An exposed protein surface is awkward to bind: its aromatic rings need covering, yet every polar group that loses its water needs a new partner. The site here, on a DUF1801 domain-containing protein from Micrococcales, mixes both kinds of chemistry, and the binder is a nanobody. All structures and outcomes below come from prediction, with no binding measured.

Target: MTAADTPAAATPGTVDEYVAGFPDDVRPVLEQVRDALRRALPGAEEKIRYGMPALMFADRYGIHFAGWKKHVGLYPVGELEPDLEVEVAPHRAKKDTLQFFYRDDVPYELIERVARSLAQRHTG

Starting nanobody: QVQLQESGGGLVQPGGSLRLSCAASGSIEDFNSMGWYRQPPGKQREWVATIYFFGGTNYADSVKGRFAISRDNAKNTVYLQMNDLKPEDTAVYYCNAGRDFEESWGQGTQVTVSS

Backbone model:
């Protein structure tokens, strides 16, 4: 959803507007995270929830991402299947939070697989 | 559980200025974003402005150049400076904050722009 679509009542600014507000060296990382989520969730509605971008699936569920000073966060990421959990373990932080630091190579393919796994768990 | 309290609303003439405040019960450095929304009489609530933890700001087209959002982390407060006010700015203004997986709203403060 974009600003040109004049969003419905109580709808915050668009995900495009959110990402555009970041510094030039961070903005591409956020766009690539967004693209990874789009690949995992084709056709998902994008909107701002809890002050951050979300891609919505399974009616009321969404996966959210946010840019921070040194990392991008992904929320909520509950328990995953064992093999995927091993891969995400280095990125686990607070409860149900993954953190991907800008100084590292952000693993967009892993992010895509996490999002796809979460979506499948909610469509059953 | 963070509580947000708006203040600074009131009656003002067209062309006038007001400064809204939104005081948070906890540290605003923990929020990814804070912002302002407004609900004009008989209309749906609409986004006005947002400030992100890194200091970046975005505004609705209808208020760009007239409104400025800012924050004071030491006071856990976000401000909306509203200049060159117009009758169409009349609304209840709500403060909003988001972090992690939670969203908080204030109770609102009335702004009325009338000649």

Residues are numbered sequentially along each chain, not by an antibody scheme. Mutations are always in the nanobody, and each design is built on and compared with the baseline, the best design so far.

## Design 1: F53N + F101V

Phe53 in CDR2 and Phe101 in CDR3 have no dependable contacts, since the starting nanobody cannot be placed with confidence. The double mutant is expected to be a much stronger binder and becomes the baseline. Asn53 hydrogen-bonds to the target's Gly67 backbone and rests on its Trp68, while Val101 sits against target Tyr50, His64 and Tyr75. Smaller side chains may fit better, though neither mutation can be credited alone.

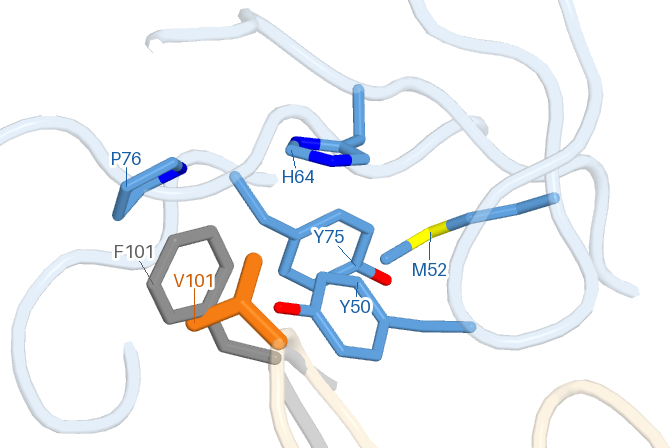
F101V near target Tyr50, His64 and Tyr75, with the old side chain gray, the new one orange and target residues blue. These views use one predicted model apiece and draw its polar contacts as dashes; the discussion ignores those that don't recur across predictions.

## Design 2: N58E + V101W

Asn58 in CDR2 grazes target Gly13 and Glu17, and Val101 occupies the aromatic patch. This pair comes out far behind in the prediction. No reliable pose remains. Tryptophan may be too large, and glutamate may repel the target's Glu17.

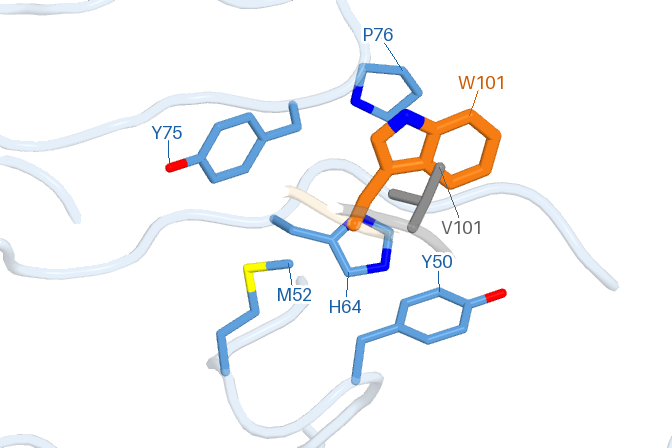
V101W beside target Tyr50, His64 and Tyr75.

## Design 3: N32G + N53Y

Both asparagines hydrogen-bond to target backbone: Asn32 in CDR1 at Tyr50, while touching Met52, and Asn53 at Gly67. The predicted effect is strongly negative. The complex becomes uncertain, plausibly because neither replacement can reproduce an amide's short-range hydrogen bond.

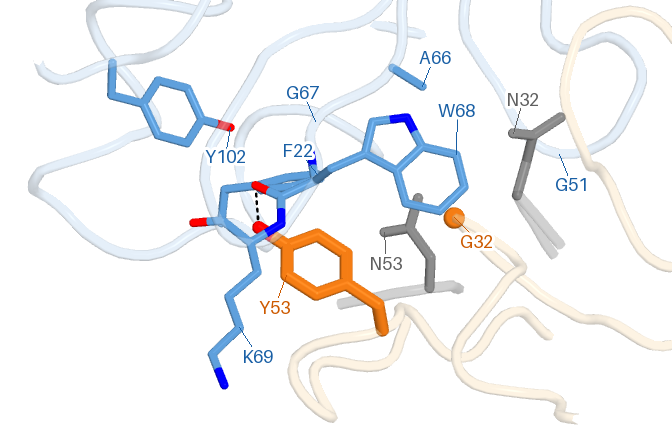
N32G + N53Y near target Gly51, Gly67 and Trp68.

## Design 4: V101D

Val101, lying against target Tyr50, His64 and Tyr75, is the only residue changed. The design ranks far worse, with no trustworthy pose. Aspartate is about valine's size, so the likely cost is stripping water from a charge among aromatic rings.

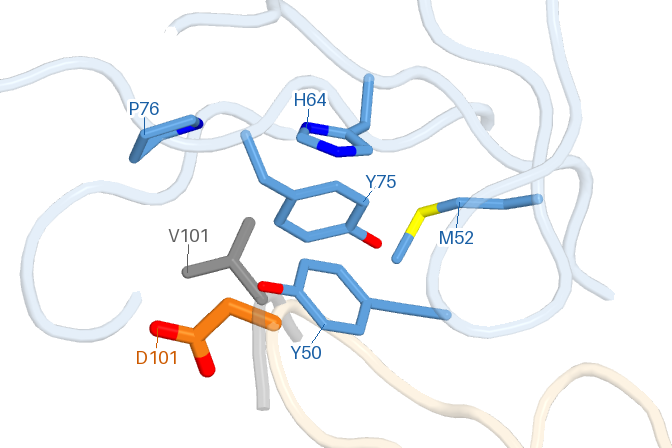
V101D with target Tyr50, His64 and Tyr75.

## Design 5: D30P + F31R

Asp30 and Phe31 in CDR1 only brush the target's Trp68. The variant is expected to be a much weaker binder and has no convincing placement. Such faint contacts don't explain that, although proline could distort the loop carrying the nanobody's Asn32.

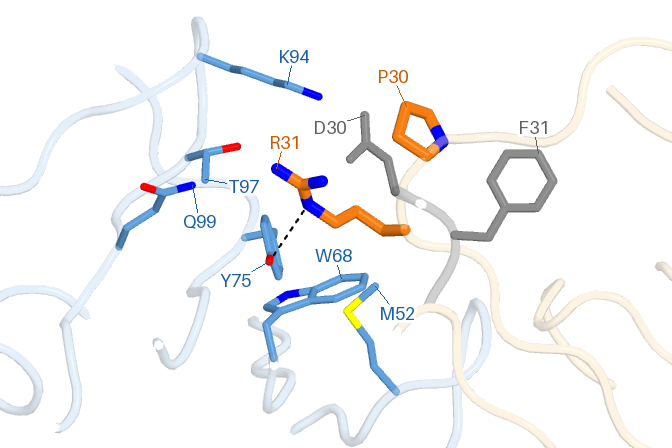
D30P + F31R near target Met52, Trp68 and Lys94.

## Design 6: N53A + F54W

Asn53 bonds to the target's Gly67 backbone, and its CDR2 neighbor Phe54 contacts target Phe22, Pro23, Trp68 and Lys69. The design comes out behind in the prediction. Ala53 still touches target Trp68, now joined by Asn32, but loses the hydrogen bond. Trp54 lies on target Gly21, Phe22 and Pro23. The missing bond or the larger ring could be responsible.

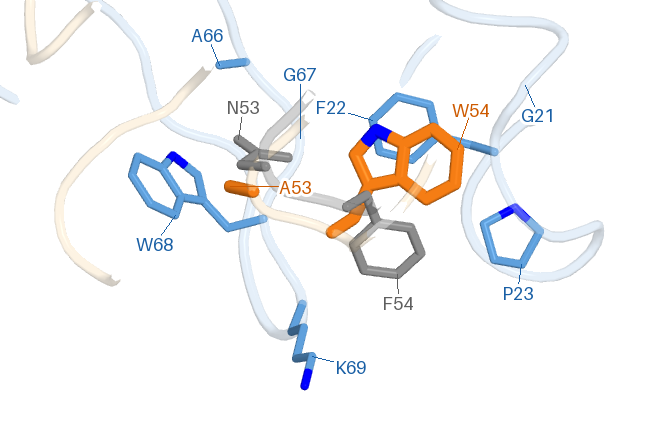
N53A + F54W near target Phe22, Pro23, Gly67 and Trp68.

## Design 7: D30T + N53G

Asp30 skims target Trp68, while Asn53 rests on that ring and bonds to target Gly67. This combination ranks far worse. Thr30 and Gly53 hardly reach the ring, though Asn32 now contacts it. Losing the amide at 53 is the likelier cause, with Thr30 not excluded.

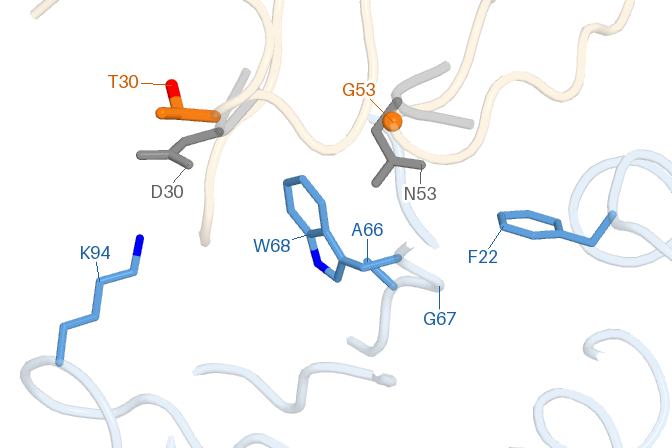
D30T + N53G near target Gly67 and Trp68.

## Design 8: T50P

The nanobody's Thr50, at the start of CDR2, lightly touches target Pro12. The predicted effect is negative. Pro50 makes no lasting target contact, although Asn32 picks up target Trp68. Proline lacks a backbone NH, so it may disturb the strand supporting CDR2.

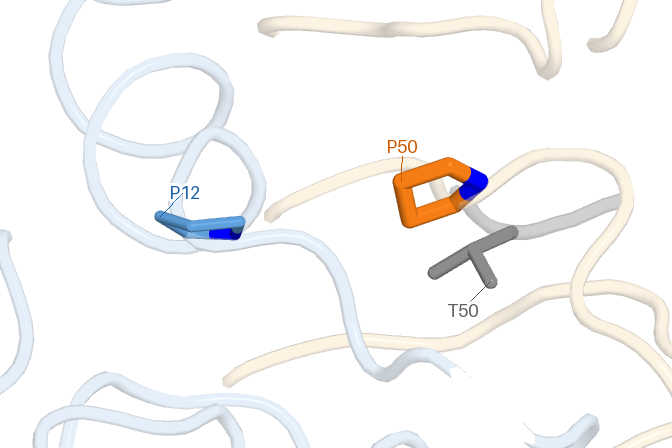
T50P with target Pro12.

## Design 9: Y52G + N58I

In CDR2, Tyr52 leans on target Tyr18, and Asn58 lies just within reach of target Gly13 and Glu17. The prediction puts this design far behind. Its pose is unreliable. Glycine removes an aromatic contact and isoleucine brings a nonpolar group near an acid, so either could hurt.

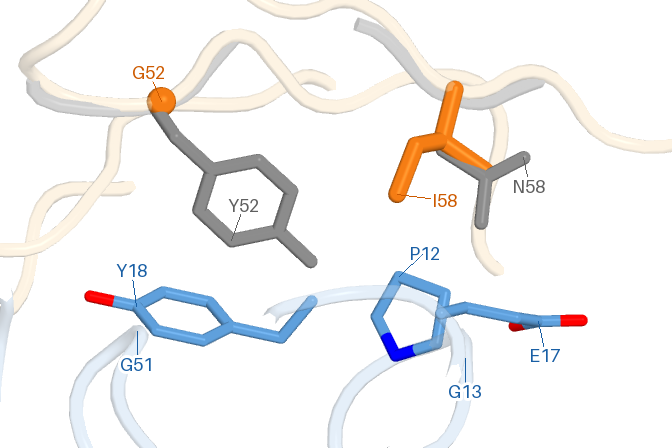
Y52G + N58I laid onto the earlier design's pose, near target Gly13, Glu17 and Tyr18.

## Design 10: V101D + E102K

Val101 contacts the target's aromatic patch, and Glu102 in CDR3 grazes target Tyr50. A weaker binder is expected. Asp101 keeps only that tyrosine, which Lys102 scarcely touches. Asn32 and framework Trp47 gain target Trp68 and Thr11 respectively, but the nanobody's Arg99 nears the like-charged target Lys94. Lys102 may soften the aspartate's cost without cancelling it.

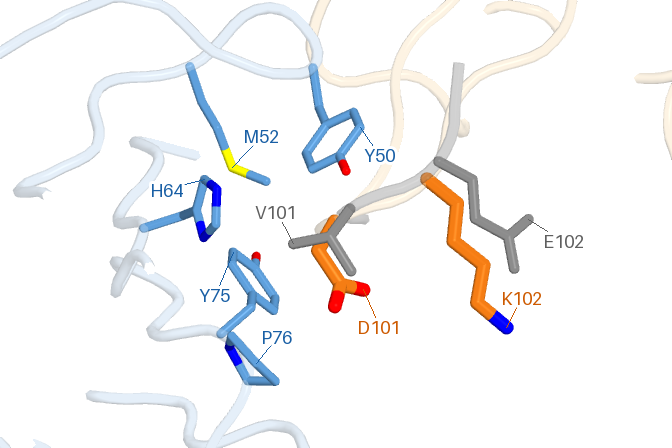
V101D + E102K near target Tyr50, His64 and Tyr75.

## Design 11: D100E + V101L

Asp100 in CDR3 loosely borders target Tyr50, Met52, Tyr75 and Thr97, next to Val101 in the patch. The design ranks about the same, so the baseline stays. Glu100 contacts target Tyr75, forms a salt bridge with Lys94 and hydrogen-bonds to Thr97. Leu101 keeps valine's partners and adds target Pro76. Leucine looks tolerated, but the extra contacts bring no net gain.

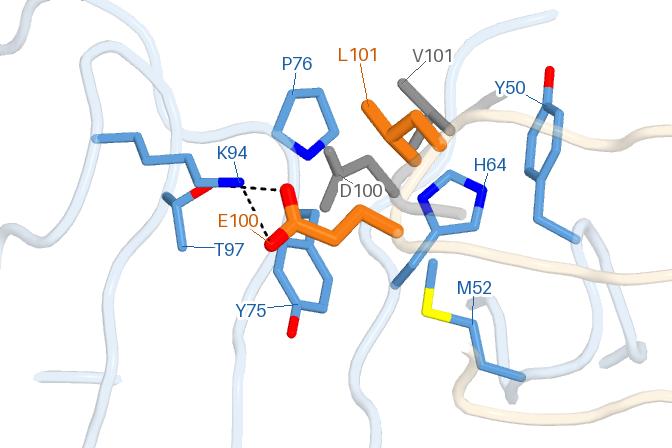
D100E + V101L near target Tyr50, Tyr75, Lys94 and Thr97.

## Design 12: D30G + D100L

Both aspartates make only glancing contacts, Asp30 with target Trp68 and Asp100 around target Tyr75 and Thr97. The predicted effect is large and negative. Gly30 remains marginal, Leu100 settles on target Tyr75, and Trp47 gains target Thr11. The contacts offer little explanation, but position 100 may need polarity, or glycine may loosen CDR1.

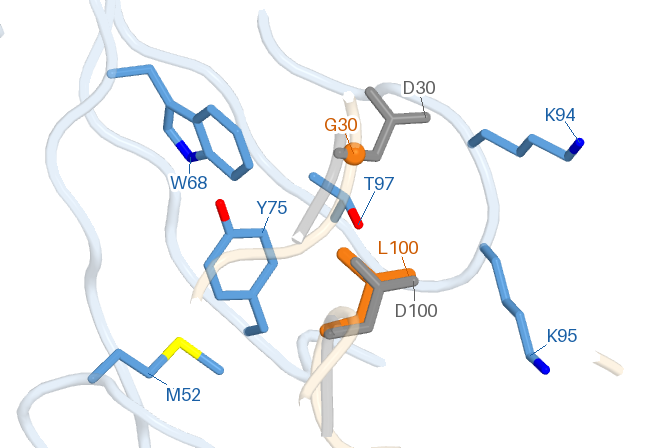
D30G + D100L near target Trp68, Tyr75 and Thr97.

## Design 13: F54H

Phe54 lies against target Phe22, Pro23, Trp68 and Lys69. Histidine comes out ahead in the prediction and joins the baseline. His54 hydrogen-bonds to the target's Tyr18 backbone and contacts its Gly21 and Phe22, while the nanobody's Tyr52 gains target Gly51. A compact ring that can also satisfy a backbone group probably explains the gain.

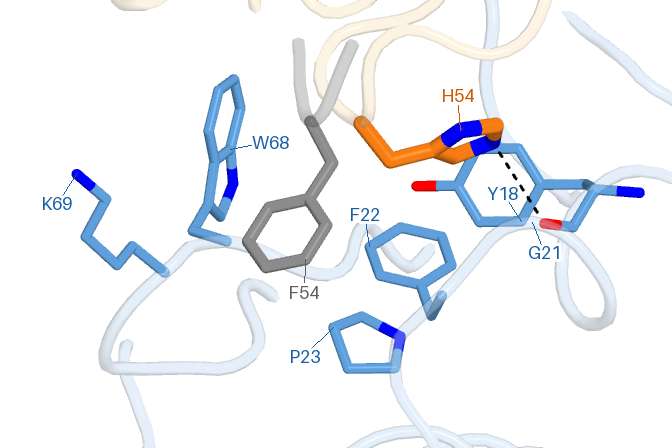
F54H among target Tyr18, Gly21 and Phe22.

## Design 14: D100E

In the current baseline, Asp100 forms a salt bridge with target Lys94. The predicted effect of lengthening it is neutral, and aspartate stays. Glu100 keeps the bridge, touches target Tyr75 and hydrogen-bonds to target Thr97. Ordering a longer side chain may cost what those contacts return.

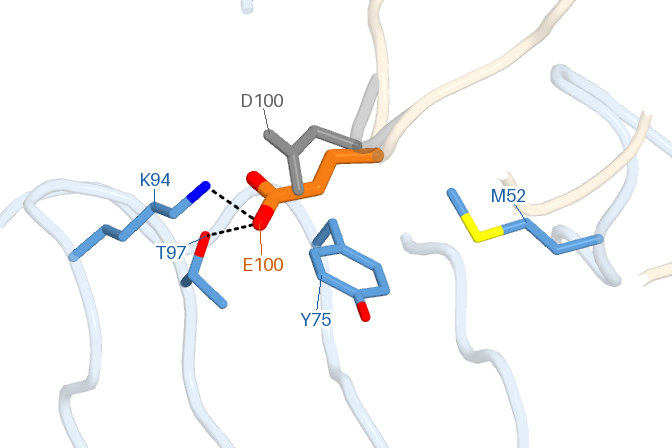
D100E with target Tyr75, Lys94 and Thr97.

## Design 15: Y52D + V101Y

Tyr52 covers target Tyr18 and Gly51, and Val101 meets target Tyr50, His64, Tyr75 and Pro76. This design ranks worse. It docks differently, with Asp52 hydrogen-bonding to target Trp68 and Tyr75, and Tyr101 on target Arg60, Tyr61, Gly62 and Pro76. Losing one ring while adding another probably spoils the original fit.

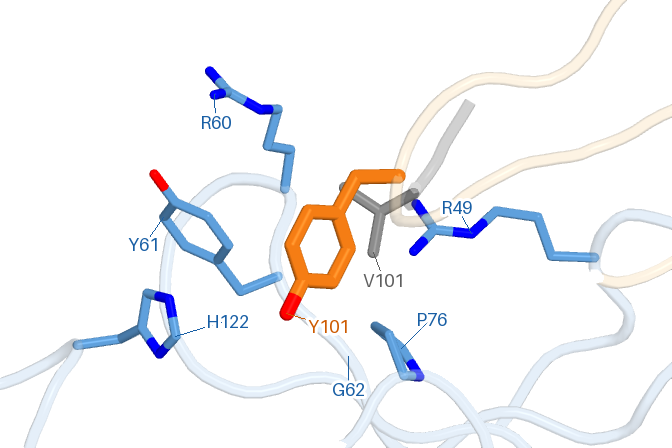
V101Y near target Arg60, Tyr61 and Pro76, with the old binder laid onto the new pose.

## Design 16: V101Y + E103D

Val101 sits in the aromatic patch, and Glu103 in CDR3 lies on target Tyr50. The variant is expected to be a much weaker binder. Asp103 keeps its contact, but Tyr101 retains only target Tyr50 and Tyr75. The pose shifts, costing His54 its hydrogen bond and Tyr52 its contact with target Gly51. An oversized ring may be levering CDR2 away, though Asp103 could contribute.

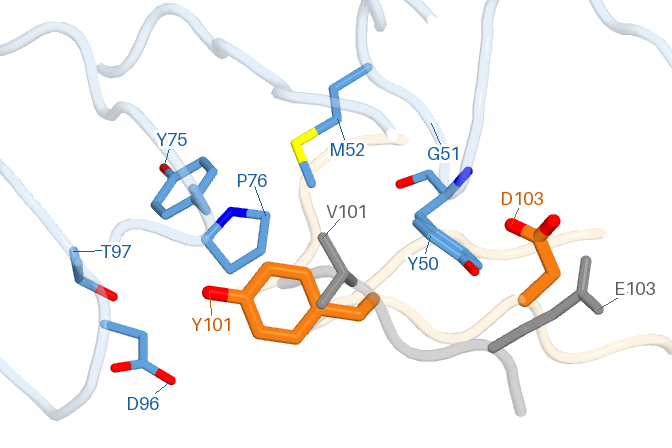
V101Y + E103D near target Tyr50, Tyr75 and Pro76.

## Design 17: D100N + E103I

Asp100 pairs with target Lys94, and Glu103 rests against target Tyr50. The predicted effect is positive, and both mutations enter the baseline. Asn100 trades the salt bridge for contact with target Tyr75 and a hydrogen bond to target Thr97, while Ile103 stays on the tyrosine. Less charge beside aromatic rings plausibly helps, but the two contributions cannot be separated.

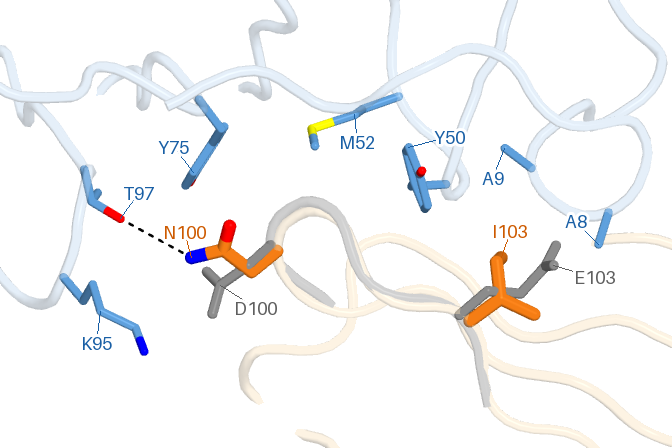
D100N + E103I near target Tyr50, Tyr75 and Thr97.

## Design 18: Y52K + N58A

Tyr52 contacts target Tyr18 and Gly51, and Asn58 now hydrogen-bonds to target Glu17. The pair comes out far behind in the prediction, without a dependable pose. Lysine lacks tyrosine's flat face and alanine cannot make the hydrogen bond, so either loss may matter.

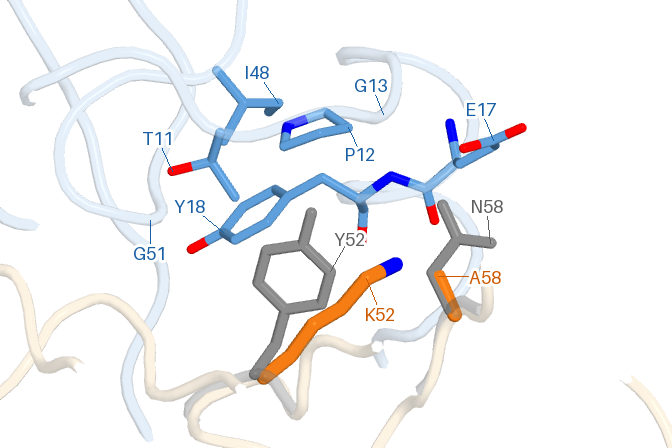
Y52K + N58A laid onto the earlier design's pose, near target Glu17, Tyr18 and Gly51.

## Design 19: N58K

Here Asn58, the partner of target Glu17, changes alone. The design ranks level with the baseline and is not carried forward. Lys58 forms a salt bridge with that glutamate and touches target Pro12 and Gly13, while the nanobody's Ser33 loses target Gly51. An exposed ion pair may be worth little more than the hydrogen bond it replaces.

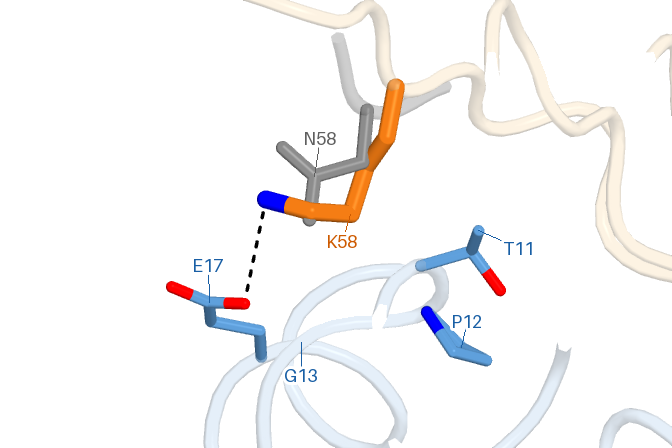
N58K with target Pro12, Gly13 and Glu17.

## What this target wants from a binder

The best design overall is design 17, carrying F53N + F54H + D100N + F101V + E103I. It ranks far better than the start and has a confidently predicted interface.

Final nanobody: QVQLQESGGGLVQPGGSLRLSCAASGSIEDFNSMGWYRQPPGKQREWVATIYNHGGTNYADSVKGRFAISRDNAKNTVYLQMNDLKPEDTAVYYCNAGRNVEISWGQGTQVTVSS

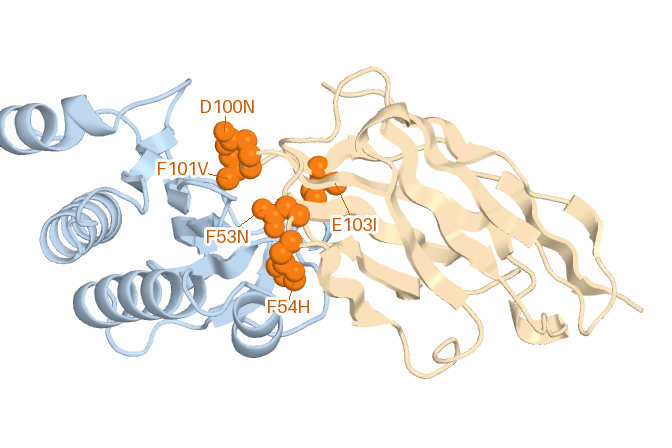
The final complex, with the target pale blue, the binder pale orange and side chains that differ from the start as orange spheres.

In CDR3, the predictions favor a modest aliphatic residue at 101, valine or apparently leucine, against target Tyr50, His64, Tyr75 and Pro76. They also favor the pairing of polar Asn100, bonded to target Thr97, with nonpolar Ile103 on target Tyr50.

In CDR1 and CDR2, they favor compact hydrogen-bonding side chains aimed at target backbone: Asn32 to Tyr50, Asn53 to Gly67 and His54 to Tyr18, with only the histidine tested alone. The nanobody's Tyr52 seems worth keeping on target Tyr18 and Gly51, and position 58 accepts asparagine or lysine opposite target Glu17.

The predictions argue against aspartate or large rings at 101 and proline at 50. Every design that replaces the nanobody's Asp30, Asn32, Tyr52 or Asn53 also falls behind, though always with a second mutation present. Avoid judging by new salt bridges, since here they bring no predicted gain.